The target is photosystem I assembly protein Ycf3 from Chlorodendraceae.

Target sequence: MSKNNNFVDQAFTVIADVLLKVLPISNREKSAFTYYREGMDAQEEGEYSEALYNYYEALRLEVDPYDRSFIYYNLAIVYTRIGDYDRALKYYFQTLEIQPSIPQALNNVAVIFHRRGEQAIETGDLRKANIFFDKAGDYWREAVRVLPNKYIAAENWLKMTGRNEKI

Starting binder sequence: MSRRRRIRRLLFALYPFLKEFYRSTRNNPELRKRAWEIIFEFRNSDDHSEDALLDFLITFMDFLVENSGSLSFSSLDFLRVDD

Computed backbone of the complex, before any changes:
């Protein structure tokens, strides 16, 4: 078992312990927080089956749309890492519906569409490739707008393909 | 939106922001030491009213964002302002 006693876990626990003593939090809400944290710990360890289990348990218990959006984002990351890009996009879109300006989510959606564009080239479907590249461009322009000078490869790709200014 | 709900949303956001701060400061232990000073000042404070809790979370999240190259202020803005 890898070390989960790092700065992040310790800092979160100290802060959460104070908040949860003062705030009347139901056992359901405490359990949702526990599953959410356990999912993130498993994800960091690369234990993706365990991460998914914990995130789905957190979703079953969590009703606040904003809190659910953090879980959706992490689900999208896990599905990206295991190569299930359809489910990854589903959860990125649910994330962006509630939190539309997360630059990491926007970039990761663009990467998936870019990958689909490249796959369409490999099968000779240039019209489909251009559709996917246009979608990738839309999401990369937004990521770059939100966080300039962070996604340099995306900025260069947008310029090279003539997608840095979309009408 | 109630102050209690705002505090819960910030608590839910805290863990991923801490992870990003940790990544961004792996070569800067003084920033992590400063983070601990802020956390322990909060824990040892005599005032843990809901106003004090919210103020701490907003201030600490600002500290995390300002000292992390990967976090953006727009990602934090929804936590500071009611929906």
């Amino acid at each position: 078992m890898s070390k989960n006693n790092n700065f992040v876990d310790q800092a979160f626990t100290v802060i959460a312990d104070v908040l949860l003593k003062v705030l009347p939090i139901s056992n359901r809400e405490k359990s949702a927080f526990t599953y959410y944290r356990e999912g993130m710990d498993a994800q960091e360890e690369g234990e993706y089956s365990e991460a998914l289990y914990n995130y789905y348990e957190a979703l079953r218990l969590e009703v606040d749309p904003y809190d659910r959006s953090f879980i959706y984002y992490n689900l999208a990351i896990v599905y990206t890492r295991i190569g299930d890009y359809d489910r990854a996009l589903k959860y990125y879109f649910q994330t962006l519906e509630i939190q539309p300006s997360i630059p990491q989510a926007l970039n990761n959606v663009a990467v998936i569409f870019h990958r689909r564009g490249e796959q369409a080239i490999e099968t000779g479907d240039l019209r489909k490739a251009n559709i996917f590249f246009d979608k990738a461009g839309d999401y990369w322009r937004e990521a770059v707008r939100v966080l300039p000078n962070k996604y340099i490869a995306a900025e260069n790709w947008l310029k090279m393909t003539g997608r840095n200014e979309k009408i | 939106m109630s102050r209690r709900r705002r505090i819960r949303r910030l608590l839910f956001a805290l863990y991923p922001f801490l992870k990003e701060f940790y990544r961004s400061t792996r070569n800067n232990p003084e920033l992590r030491k400063r983070a601990w000073e802020i956390i322990f000042e909060f824990r040892n404070s005599d005032d843990h009213s809901e106003d004090a809790l919210l103020d701490f979370l907003i201030t600490f999240m600002d500290f995390l964002v300002e000292n992390s190259g990967s976090l953006s202020f727009s990602s934090l803005d929804f936590l500071r302002v009611d929906d």

All structures and binding effects described here are predictions from modelled interfaces, not measurements.

The L11F+L18Q variant ranks far worse than its parent, the starting design. In the parent's first helix, Leu11 lies against target Phe12, Ala16 and Leu19, and Leu18 against target Phe7, Val8, Ala11 and Phe12. The variant cannot be placed reliably, so crowding by phenylalanine and burial of polar glutamine are only plausible explanations.

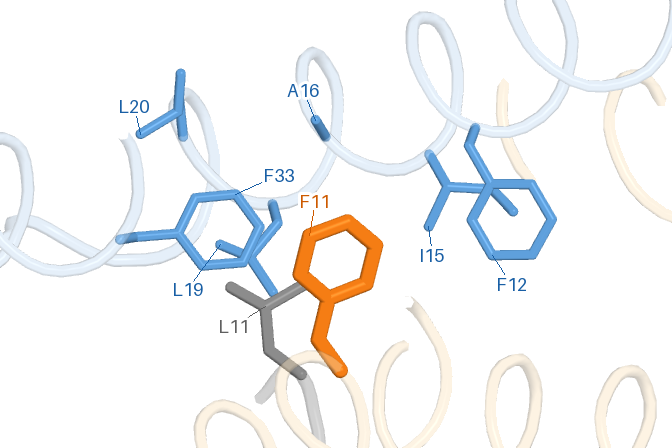
L11F near target Phe12, Ala16 and Leu19, with the old side chain gray, the new one orange and target residues blue. These views use one predicted model apiece and draw its polar contacts as dashes; the description keeps to bonds found in a majority of the models.

I39D+L53N+F78K ranks far worse than the parent. Binder Ile39 (helix 2) originally covers target Ala11, Val14 and Ile15; Leu53 (helix 3) covers target Leu19 and Val22; and Phe78 (helix 4) meets target Tyr66 and Gln99. No dependable binding mode emerges, probably because charged and polar groups now face largely nonpolar surfaces.

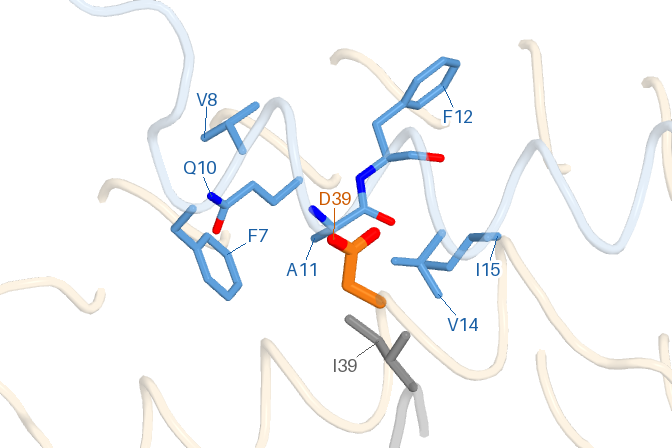
I39D among target Ala11, Val14 and Ile15, with the variant superimposed on the parent's pose.

With A35V+F42L+S75T, the ranking is essentially unchanged. In binder helix 2, Val35 retains target Phe7 and Leu42 retains target Ile15 and Val18, suggesting some freedom in hydrophobic shape. Thr75 in helix 4, like the serine, only grazes the target. The parent is kept.

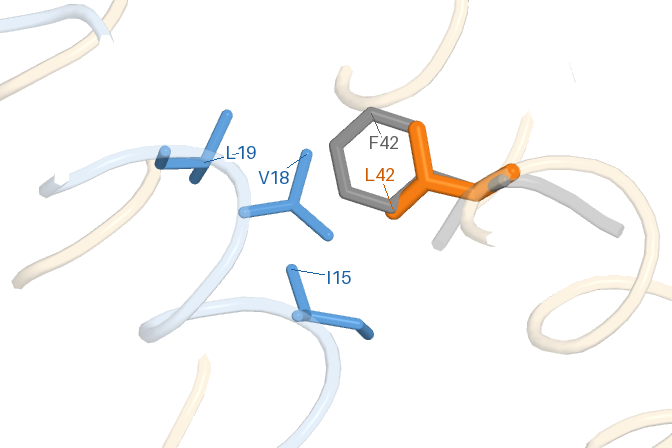
F42L beside target Ile15, Val18 and Leu19.

S74R+F78L ranks about level with the parent, which stays. Binder loop position 74 remains marginal to the interface, while Leu78 keeps target Tyr66 but loses Gln99. An aromatic ring therefore seems dispensable at 78.

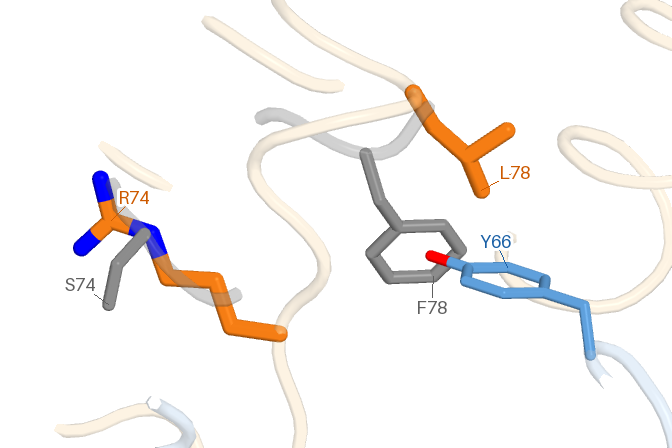
F78L and S74R with target Tyr66, the parent superimposed on the variant's pose.

F12V+Y15H, both in helix 1, ranks worse. Binder Phe12 reaches target Phe33, Tyr36, Asp67, Phe70 and Ile71, whereas valine reaches only Phe33 and Tyr36. His15 trades target Met40 for Arg37 and lacks the tyrosine's hydrogen bonds to target Asp9 and Asp41. Both replacements may simply be too short.

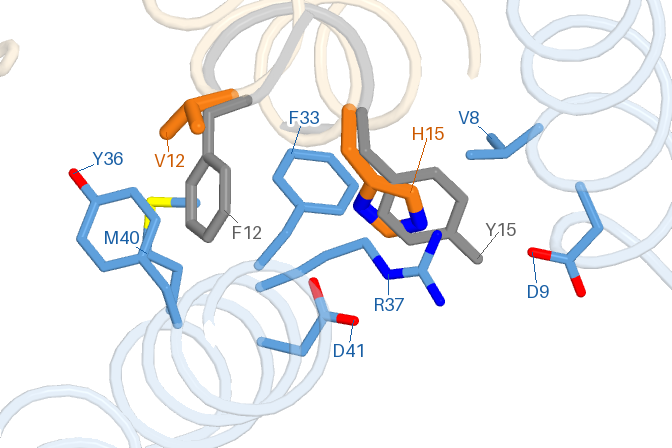
Y15H and F12V with target Asp9, Phe33, Tyr36 and Asp41, the parent superimposed on the variant's pose.

F12Y+A13V ranks better and becomes the parent. Binder Tyr12 preserves the ring's packing and adds hydrogen bonds to target Glu62 and, through a backbone group, with target Tyr36. Neighbouring Val13 rests on target Phe70, as alanine did. Tyrosine plausibly suits an aromatic pocket with an acidic rim, though its effect is not separated from the valine's.

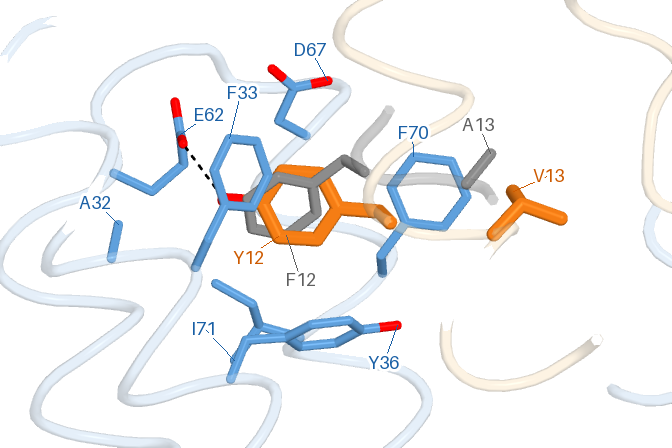
F12Y and A13V with target Phe33, Tyr36, Glu62 and Phe70.

V13P+E50D makes little difference to the ranking and is not adopted. Binder Pro13 still meets target Phe70, while the shorter Asp50 in helix 3 nearly withdraws from target Leu23, apparently at little cost.

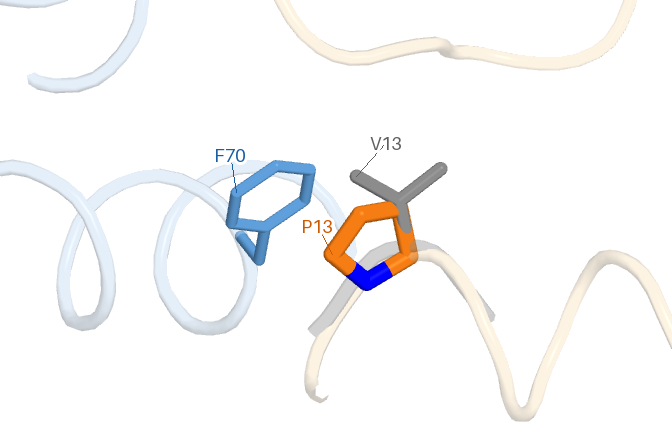
V13P beside target Phe70.

The helix 1 variant R4L+P16I+K19V ranks worse. Binder Leu4 keeps target Leu23 and adds Pro24, but Ile16 loses the proline's contact with target Met40. Val19 retains only target Val8, giving up the lysine's packing on Met40 and salt bridges to Asp41 and Glu44. Lost charge pairing is a likely contributor.

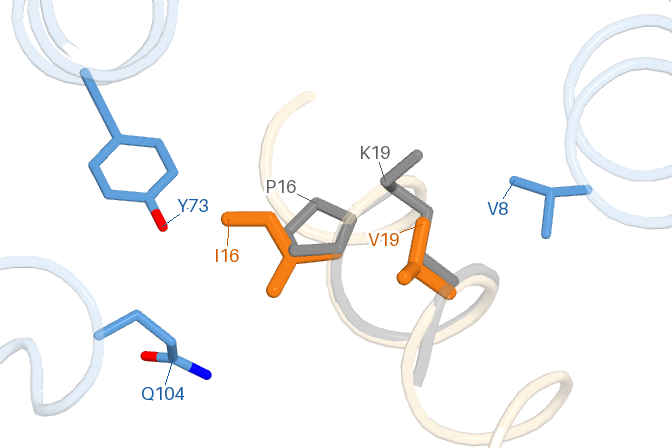
K19V and P16I with target Val8, Tyr73 and Gln104, the parent superimposed on the variant's pose.

I7W+E50Y also ranks worse. Binder Trp7 in helix 1 meets target Leu19 and Leu23, as isoleucine did, and Tyr50 meets target Leu23, as glutamate did. The larger rings find no new partners, but the contacts do not explain the decline.

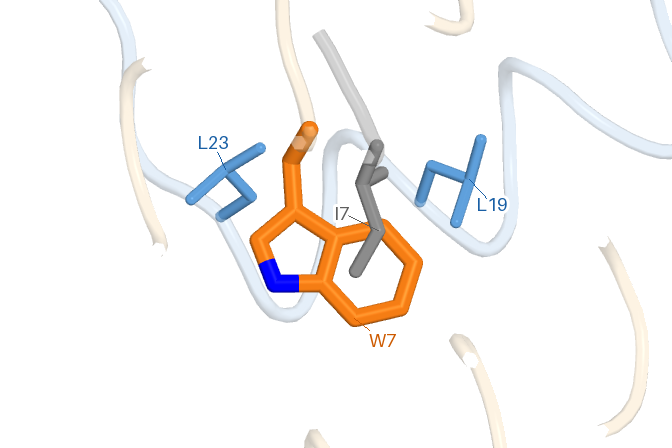
I7W against target Leu19 and Leu23.

For R4P+R8M+I39T, the ranking barely moves, and the parent stands. In binder helix 1, position 4 shifts from target Leu23 to Pro24. Met8 exchanges the arginine's salt bridges to target Glu29, Glu62, Asp64 and Asp67 for packing against Leu20, Leu23, Ile25 and Phe33, while binder Arg5 takes over much of the charge pairing. Thr39 keeps the isoleucine's partners, but binder Tyr15 loses its hydrogen bond to target Asp41. Gains and losses may cancel.

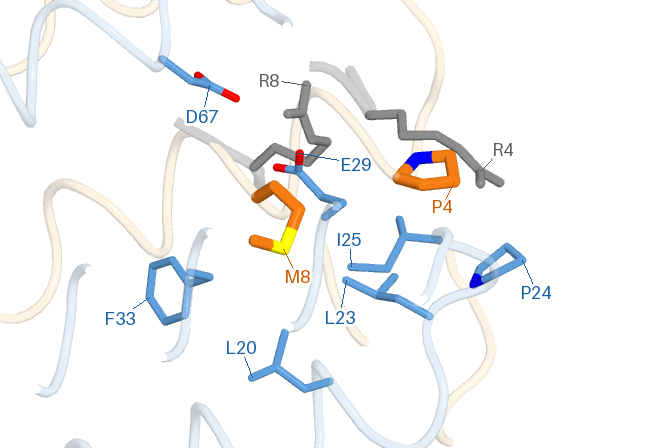
R8M and R4P with target Leu20, Pro24, Ile25 and Phe33.

Y15K+S74Q ranks better and is carried forward. Binder Lys15 retains the tyrosine's packing on target Val8, Phe12 and Met40, and forms salt bridges to Asp9, Asp41 and Glu44 in place of its hydrogen bonds. A long chain ending in a positive charge seems to suit this acid-edged surface, which histidine did not bond to. Binder Gln74 may also contribute, since it now lies against target Phe70 and Gln99.

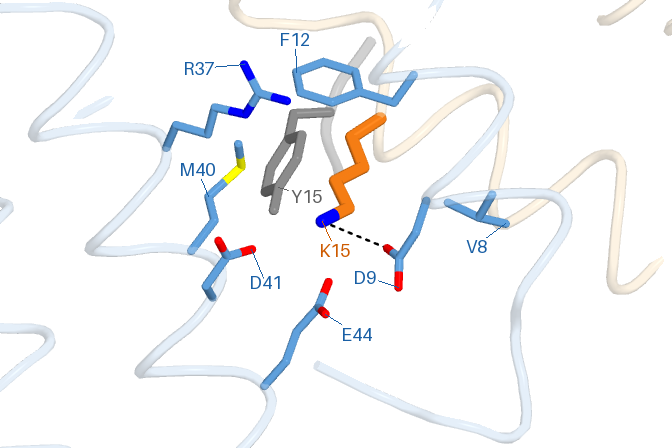
Y15K with target Asp9, Met40, Asp41 and Glu44.

H48M+S72L, both in binder loops, ranks worse. Met48 keeps target Val18 but loses Val22. Ser72 packed and hydrogen-bonded with target Gln104, partly backbone to backbone, whereas leucine makes no lasting contact. Either loss could account for the drop.

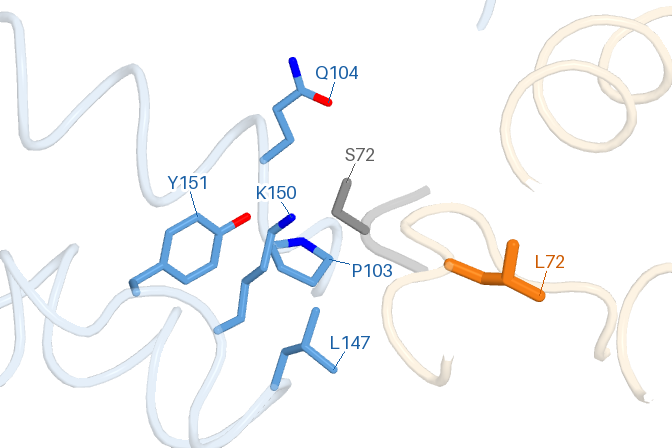
S72L near target Pro103, Gln104 and Lys150.

R8M+F40M+R43K ranks better, giving a new parent. Binder Met8 replaces salt bridges to target Glu29, Glu62 and Asp67 with packing on Leu20, Ile25 and Phe33. In binder helix 2, position 40 stays off the interface, Lys43 keeps target Val14 and Val18, and Phe42 gains target Leu19. Methionine's fit is an attractive explanation, but R8M brought no net gain alongside other mutations earlier, so the credit is uncertain.

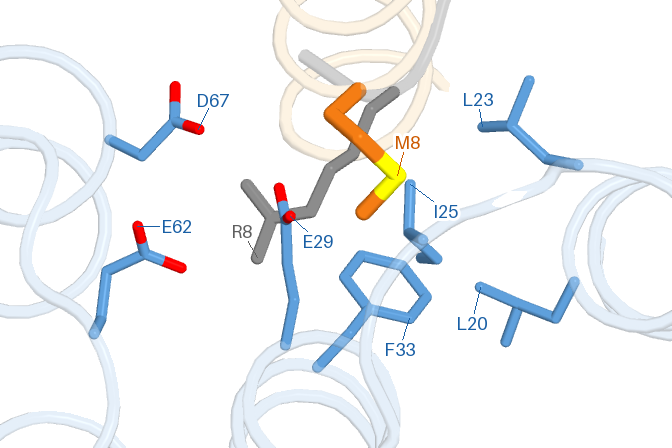
R8M with target Leu20, Ile25, Glu29 and Phe33.

I39T+H48L+D77E ranks much the same as the parent and is set aside. Binder Thr39 again holds target Ala11, Val14 and Ile15, perhaps because it shares isoleucine's branching and, unlike aspartate, is uncharged. Leu48 only brushes the target valines that histidine covered, and position 77 in helix 4 remains without a stable partner.

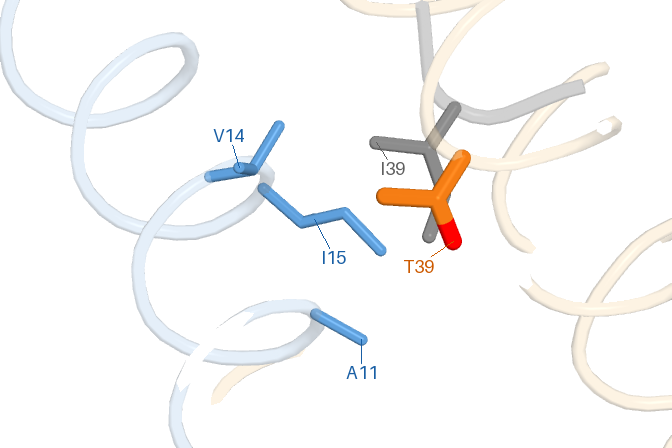
I39T against target Ala11, Val14 and Ile15.

S24A+F73V leaves the ranking about where it was, and the parent is retained. Neither binder position, in helix 1 and a loop respectively, contacts the target consistently before or after mutation, which fits the neutral result.

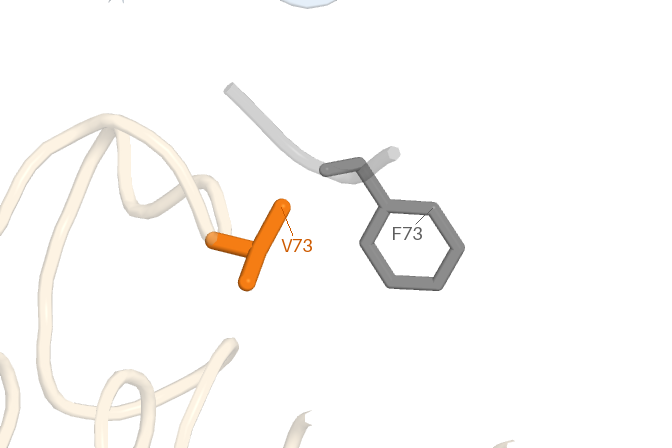
F73V, with the parent superimposed on the variant's pose and no target residue near enough to draw.

M8W+D83M ranks worse. Binder Trp8 keeps the methionine's partners and adds packing and a hydrogen bond to target Glu29, while terminal position 83 stays clear of the target. However, binder Leu11 loses target Leu20 and binder Phe42 loses target Leu19, suggesting that the bulky indole disturbs the surrounding fit.

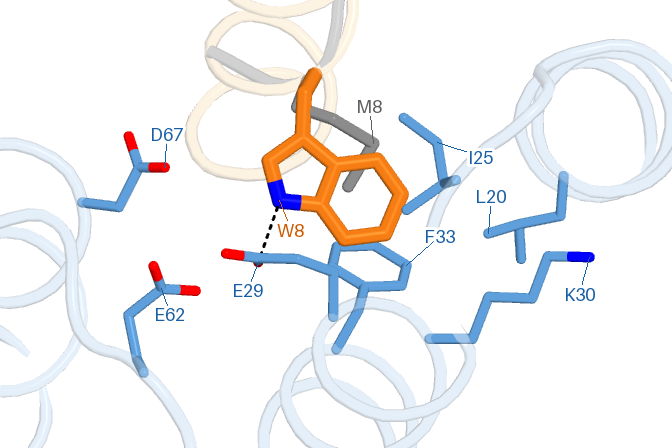
M8W with target Leu20, Ile25, Glu29 and Phe33.

The best design overall carries R8M+F12Y+A13V+Y15K+F40M+R43K+S74Q. It ranks far better than the start, and its interface is predicted with confidence.

Final binder sequence: MSRRRRIMRLLYVLKPFLKEFYRSTRNNPELRKRAWEIIMEFKNSDDHSEDALLDFLITFMDFLVENSGSLSFQSLDFLRVDD

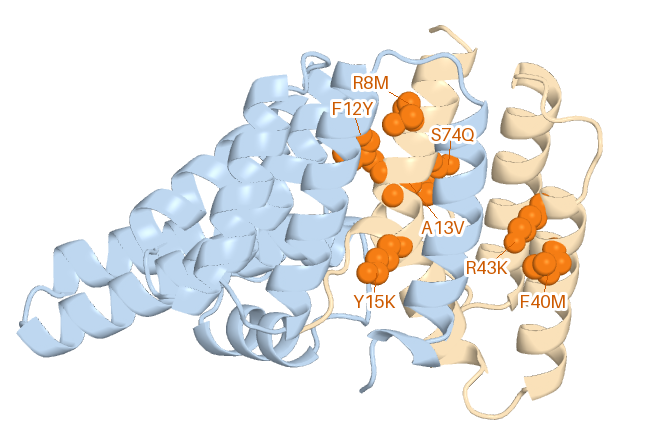
The final complex, with the target pale blue, the binder pale orange and side chains that differ from the start as orange spheres.

For Ycf3, the predictions favor a binder that covers the hydrophobic helical face running from target Phe7 to Leu23. Binder Ile7, Leu11, Leu14, Leu18, Ile39, Phe42 and Leu53 provide aliphatic or aromatic packing there, with Phe21, Tyr22 and Trp36 gathered around target Phe7. Position 12 appears to need an aromatic ring against target Phe33, Tyr36 and Phe70, preferably with a hydroxyl for Glu62. Lysines at binder positions 15 and 19 complement the target's Asp9, Asp41 and Glu44 patch, and flexible methionine at 8 fits beside target Leu20, Ile25 and Phe33.

The predictions argue against charged or amide side chains in the hydrophobic centre, shortened residues at binder positions 12, 15 and 19, tryptophan at 7 or 8, and loss of the loop contact with target Gln104. Because the mutations were made in combinations, these preferences for individual positions remain inferences.